User: The target is ClpS, the ATP-dependent Clp protease adapter protein of Desulfotalea psychrophila.

Target sequence: MTEDKQQSDSATIDDIETREPPMYRVLIHNDDYTSMDFVVAILMQIFSKTEAVAEEIMLTVHSSEVGVAGLYTHEIAETKVAIVHQLAEQNEFPLRCSLEKE

Starting minibinder: SKKSASELMEAMGLFNMFIYADKLLQLLEVIEKMPDKEKYKKKARKLREKVIKNVNSGEGKKLADLIEAFLEKAKKGPVTDEDLDDLFDKALA

The predicted pose of the binder on its target:
Amino acid sequence: MTEDKQQSDSATIDDIETREPPMYRVLIHNDDYTSMDFVVAILMQIFSKTEAVAEEIMLTVHSSEVGVAGLYTHEIAETKVAIVHQLAEQNEFPLRCSLEKE
Amino acid sequence: SKKSASELMEAMGLFNMFIYADKLLQLLEVIEKMPDKEKYKKKARKLREKVIKNVNSGEGKKLADLIEAFLEKAKKGPVTDEDLDDLFDKALA
């Protein structure tokens, strides 16, 4: 409503006014076989999370069946999912990710 | 930690995939900032698939090195469509 709120919100929007492409949420799904350490490693290396945040997301996946790994443009989200599935396959884990349009 | 030779070779393959994934994602971030990014979408997907297929071979390393060379140029100044065309021509040849 006020100029001060607008300026503060604009500073935190991360170039939202230039964002025309839709964003996608990458979801990580729970299963009974994928190791917790693998999920933390994926979140750190592929989704750029710190160890503390990655552990928190991993615990959320375990307790709530799904966690949010991040928010990205369509092509980046698809590529991250493809890489995760390949890494999981190489380690014989059934780990699944999916995309949800924001 | 102590691991058998078999486990260490598996871990090395995993590390290669992480290293190469990082380069692929950086390439996509550069492409996403270009005005004609849609031109490269299919080629980027093909390069991703080729890197994944070859992650444990010399071809995978060659592909990763080509991507890294492009990324080093991108850190030093603006890249052009010709720079991307050259990358994809060499990598997907």
């Amino acid at each position: 409503m006020t100029e001060d709120k607008q300026q503060s919100d604009s500073a935190t929007i991360d170039d939202i006014e230039t964002r025309e492409p839709p964003m996608y949420r990458v979801l990580i799904h729970n299963d009974d076989y994928t190791s917790m350490d693998f999920v933390v490693a994926i979140l750190m290396q592929i989704f750029s999370k710190t160890e503390a945040v990655a552990e928190e997301i991993m615990l959320t996946v375990h307790s709530s069946e799904v966690g949010v790994a991040g928010l990205y443009t369509h092509e980046i989200a698809e590529t991250k999912v493809a890489i995760v599935h390949q890494l999981a396959e190489q380690n014989e884990f059934p780990l699944r990710c999916s995309l949800e349009k924001e | 930690s102590k691991k058998s030779a078999s486990e260490l070779m598996e871990a090395m393959g995993l590390f290669n995939m992480f290293i190469y994934a990082d380069k692929l994602l950086q390439l996509l971030e550069v492409i996403e900032k270009m005005p004609d990014k849609e031109k490269y979408k299919k080629k980027a997907r093909k390069l991703r698939e080729k890197v994944i297929k070859n992650v444990n071979s010399g071809e995978g390393k060659k592909l990763a090195d080509l991507i890294e060379a492009f990324l080093e140029k991108a850190k030093k100044g603006p890249v052009t469509d010709e720079d991307l065309d050259d990358l994809f021509d060499k990598a997907l040849a």

All structures and binding outcomes here are computed rather than measured. With the starting design as the template, meaning the best so far, what does the edit L8F do?

Expert: It is probably disfavored by the calculation. Neither leucine nor phenylalanine at this site in binder helix 1 touches the target steadily. Elsewhere, a hydrogen bond to target Thr73 and a salt bridge to target Glu78 disappear, for no evident local reason. Leucine stays.

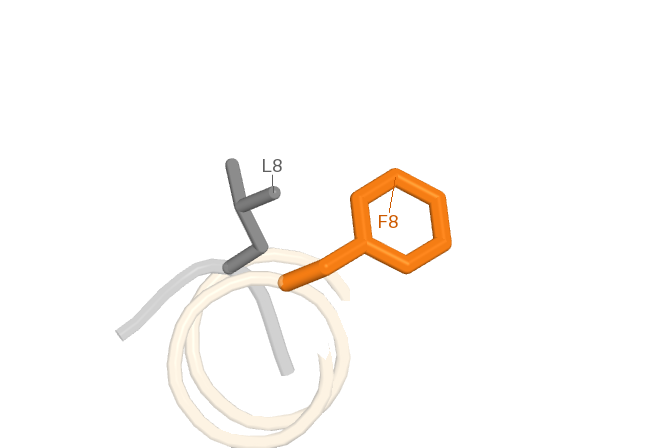
L8F, with the old side chain gray and the new one orange; target residues, blue in close-ups, are too distant to appear here. Each close-up shows one of several predicted models, with close polar atoms joined by dashes; a bond that most other predictions lack is treated as absent in the text.

User: What about R48L, I52V and K61E together?

Expert: They are predicted to diminish binding greatly. In the template's helix 3, Arg48 hydrogen-bonds to target Thr79 and lies against Ala82, while binder Ile52 meets target Gln86. Binder Lys61 makes no lasting contact. Leucine cannot form that hydrogen bond and valine has less reach, which may matter, but the mutant has no reliable modelled placement. It is dropped.

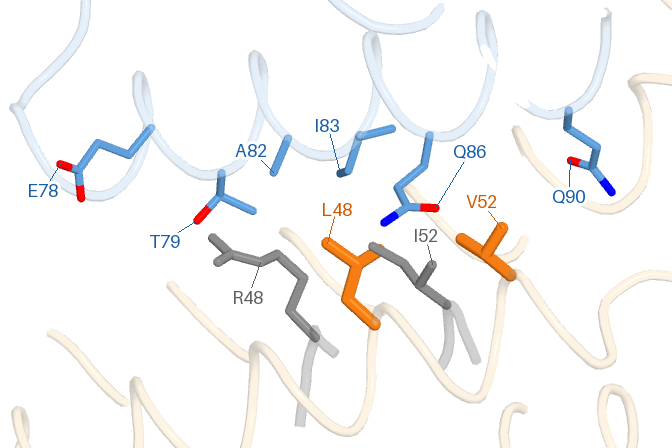
R48L and I52V near target Thr79, Ala82 and Gln86.

User: How does M17I fare?

Expert: The calculation disfavors it. Met17, in binder helix 2, rests on target Ile83 and Leu87. Isoleucine keeps Leu87 but trades Ile83 for Gln86, and the binder shifts. Flexible methionine may fit this hydrophobic patch better than a shorter, branched side chain, and it remains.

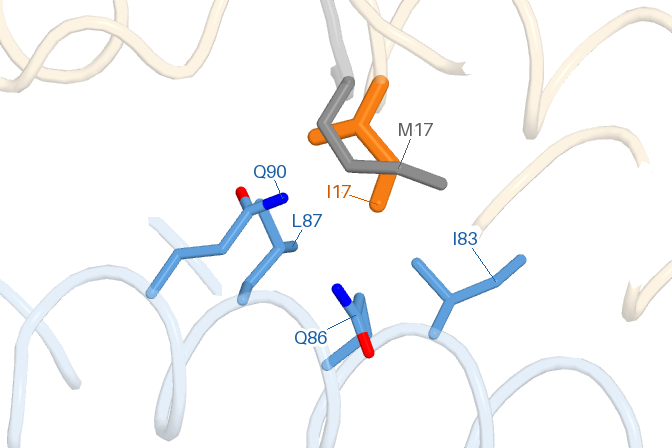
M17I beside target Ile83, Gln86 and Leu87.

User: And a mutant with L28F, K41Y and R48L?

Expert: This combination is predicted to diminish binding, so the template holds. Binder residue 28 keeps target Thr79 but loses Ile76, and binder residue 41 still touches target Glu75. Binder Leu48 moves onto target Ile83, without arginine's hydrogen bond to Thr79. The whole binder changes position, and no single edit can be blamed.

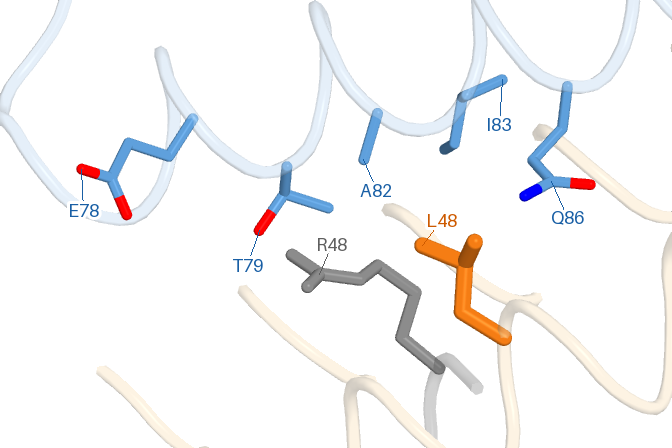
R48L with target Thr79, Ala82 and Ile83.

User: What happens with M12L?

Expert: It is disfavored by the calculation and set aside. Neither side chain at this helix 1 position engages the target consistently. Binder Glu32 loses its hydrogen bond to target Thr73 while other contacts form, leaving the cause unclear.

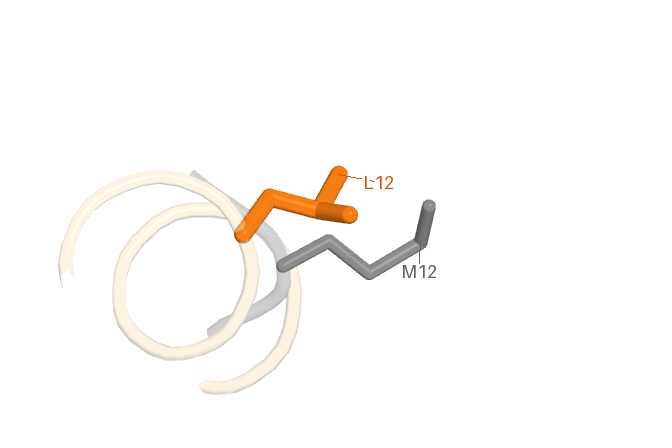
M12L, with no target residue near enough to draw.

User: What is the effect of R45K?

Expert: The edit is predicted to diminish binding. Arg45, in binder helix 3, forms salt bridges with target Glu75 and Glu78, whereas lysine pairs only with Glu78. Binder Lys41 picks up target Glu75, apparently without making up the difference. Arginine's broad charged group probably spans these acids better, and it is retained.

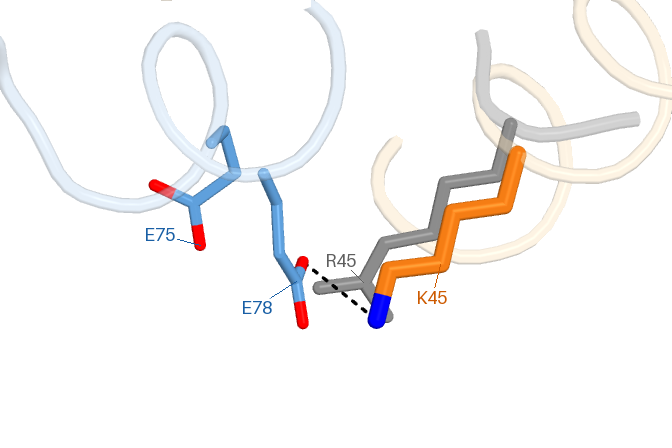
R45K facing target Glu75 and Glu78.

User: How about G13E?

Expert: The calculation disfavors this mutant, leaving the template unchanged. Gly13, in binder helix 1, has no stable target contact, and glutamate only grazes target Gln90. Polar links to target Thr73 and Glu78 are lost elsewhere, so the added charge seems to bring little in return.

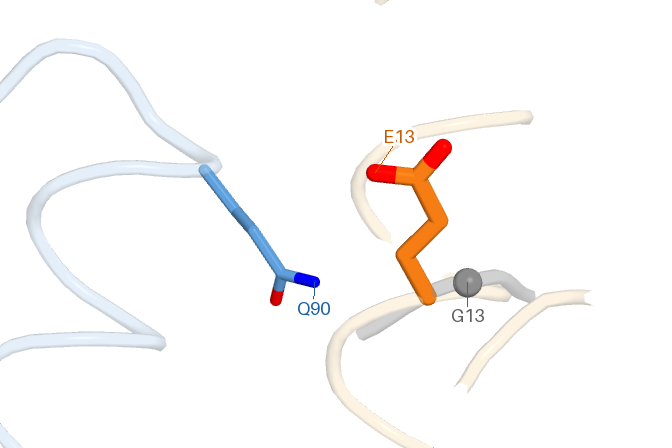
G13E near target Gln90.

User: What does A21G do?

Expert: It is predicted to boost binding greatly, and the mutant becomes the template. Ala21, in binder helix 2, presses on target Ile83, which glycine only brushes. Binder Met17 gains target Gln86, and binder Leu28 gains target Glu75. Glycine usually costs helix stability, but removing the methyl group may let this helix settle better against the target.

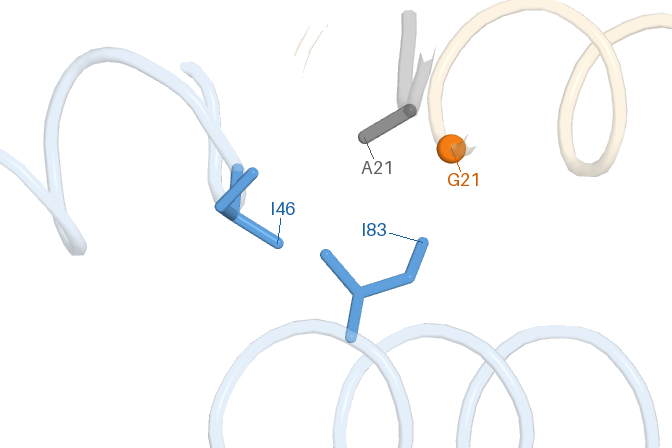
A21G with target Ile46 and Ile83.

User: What does M12L do on this template?

Expert: Here it is strongly disfavored by the calculation. Binder Met12 now reaches target Asn91, while leucine finds no steady partner. Binder Glu32 also lets go of target Thr73 and Ile76. Methionine's length may help, although that would not explain the earlier result, when it had no contact to lose. Methionine stays.

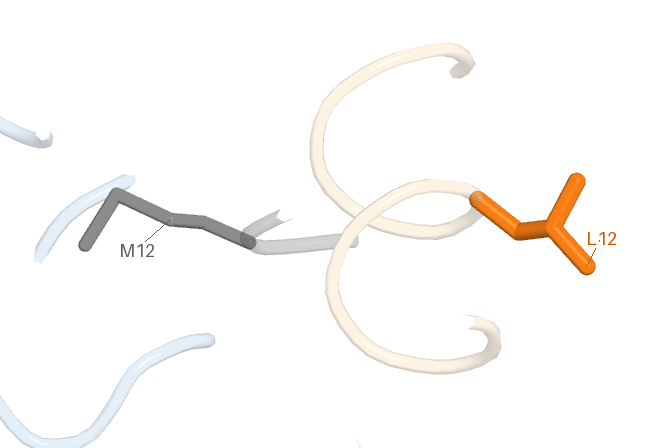
M12L, with the old binder overlaid on the new pose and no target residue close enough to show.

User: What about M9I, M17W and R45Y?

Expert: The set is predicted to diminish binding sharply and is discarded. In the template, Met9 skims target Ala41 and Ile42, binder Met17 covers target Ile83, Gln86 and Leu87, and binder Arg45 pairs with the target's glutamates. No dependable complex emerges for the mutant. Tyrosine's lack of charge and tryptophan's bulk are plausible causes, but the effects cannot be separated.

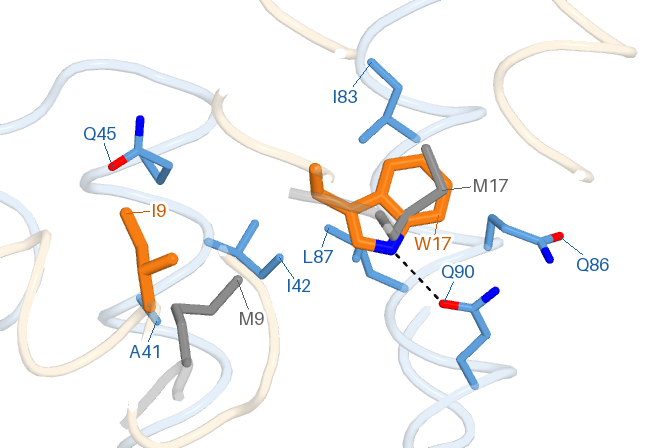
M17W and M9I with target Ala41, Ile42, Ile83 and Leu87.

User: How do K2N, A5Y and L28S fare together?

Expert: The calculation disfavors them heavily, and none is kept. Binder residue 2, in a loop, gains only a faint touch on target Asp37. Binder Tyr5 loses alanine's contact with target Ala41. Binder Ser28 still meets target Glu75 and Ile76, and hydrogen-bonds to Thr79 where leucine had packed. Lost hydrophobic surface at 28 or excess bulk at 5 could be responsible.

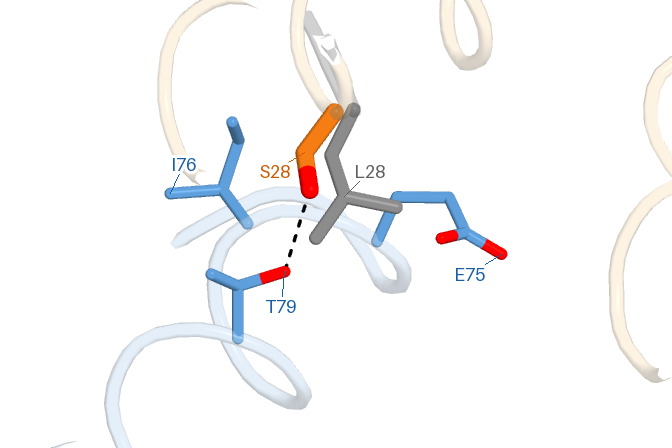
L28S near target Glu75, Ile76 and Thr79, with the old binder overlaid on the new pose.

User: And G13R, F18Y and D22Q?

Expert: This mutant is favored by the calculation and becomes the template. Binder Arg13 hydrogen-bonds to target Gln45, whereas glycine only skimmed Gln90. In binder helix 2, Phe18 lay against target Gln45 and Ile46; tyrosine hydrogen-bonds to Gln45 and contacts Ile46 and Leu87. Binder Gln22 lightly touches target Gln45 and Ile46, where aspartate had no steady contact. Engaging the Gln45 amide may help, though this mutant alone cannot assign credit.

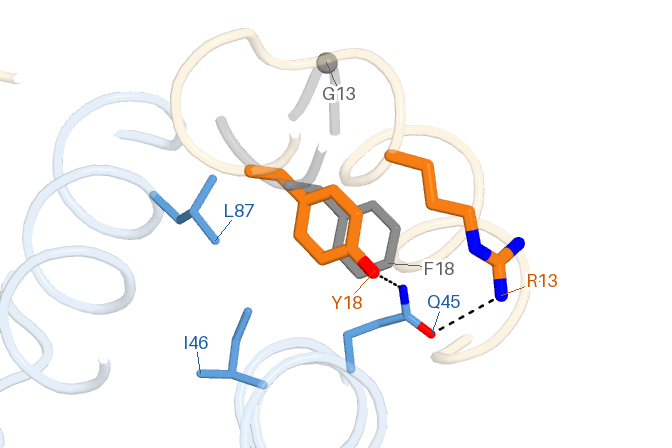
F18Y and G13R with target Gln45, Ile46 and Leu87.

User: What is the effect of F15Y?

Expert: Predicted binding is essentially unchanged, so the template stands. Phe15, in a binder loop, sits on target Leu87 and Gln90. Tyrosine keeps Leu87 and exchanges Gln90 for a hydrogen bond to Asn91. Such a bond competes with water and may yield little net gain.

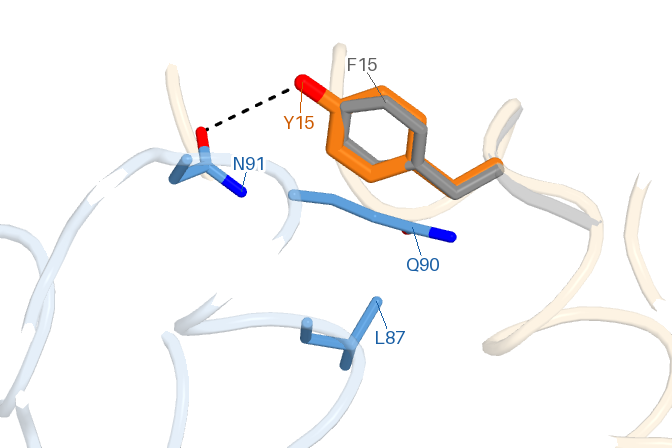
F15Y beside target Leu87, Gln90 and Asn91.

User: What about Y18F?

Expert: The calculation is about neutral, and tyrosine stays. Phenylalanine gives up the hydrogen bond to target Gln45 but still contacts Ile46 and Leu87. The hydroxyl thus looks dispensable, suggesting that the earlier gain owes more to G13R, D22Q or both.

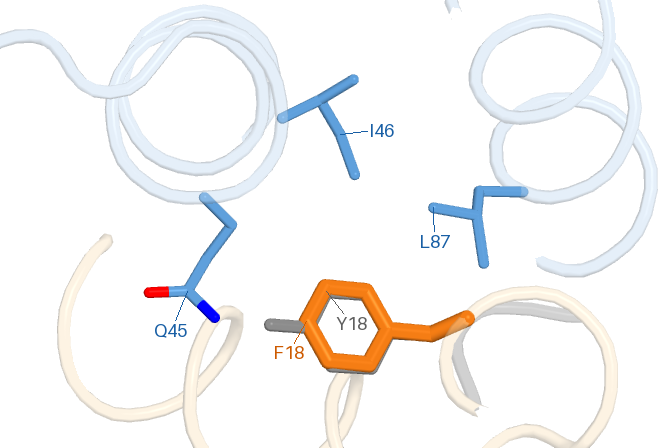
Y18F with target Gln45, Ile46 and Leu87.

User: How does F15S fare?

Expert: It is predicted to boost binding slightly and joins the template. Serine only grazes target Leu87 and Gln90, where the ring had rested. However, binder Met17 regains target Leu87, and binder Arg13 and Tyr18 pack against target Gln45. A small loop residue may leave its neighbors room to fit.

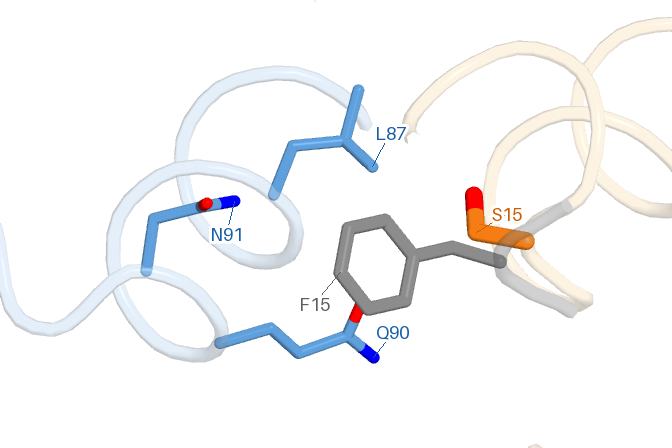
F15S near target Leu87, Gln90 and Asn91.

User: Which design is best overall?

Expert: The one carrying G13R, F15S, F18Y, A21G and D22Q. The calculation strongly favors it over the start and models its interface with confidence.

Final sequence: SKKSASELMEAMRLSNMYIYGQKLLQLLEVIEKMPDKEKYKKKARKLREKVIKNVNSGEGKKLADLIEAFLEKAKKGPVTDEDLDDLFDKALA

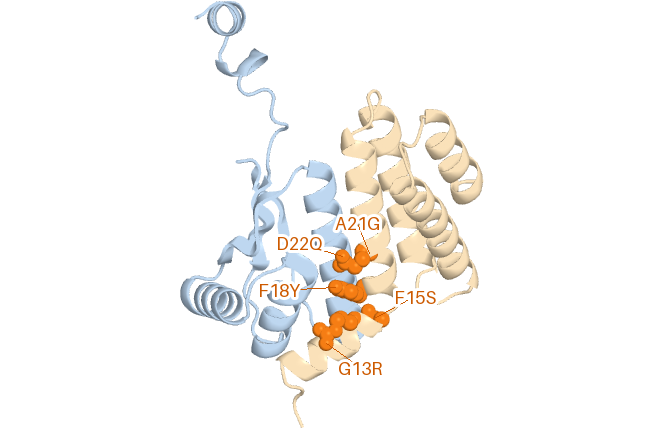
The final complex, with the target pale blue, the binder pale orange and side chains that differ from the start as orange spheres.

User: What does this target want from a binder?

Expert: The predictions favor a largely hydrophobic face on binder helix 2. That means methionine at 17 against target Ile83 and Leu87, phenylalanine or tyrosine at 18 against target Ile46, and leucines at 25 and 28 over target Ile76 and Thr79. Glycine at binder position 21 gives the clearest single gain, and serine at 15 helps a little.

On one flank, the favored design has arginines at binder positions 45 and 48, which between them pair with target Glu75 and Glu78 and hydrogen-bond to Thr79. On the other, binder Ala5, Leu8, Met9 and Met12 line the target helix from Asp37 to Gln45, and binder Arg13 donates a hydrogen bond to target Gln45.

In the binder, the predictions argue against leucine at 12, glutamate at 13, isoleucine at 17, lysine at 45 and probably phenylalanine at 8. Replacements of binder Leu28 and Arg48 also look risky, though they appear only alongside other edits. Extra hydrogen bonds from tyrosine at 15 or 18 bring no clear predicted benefit.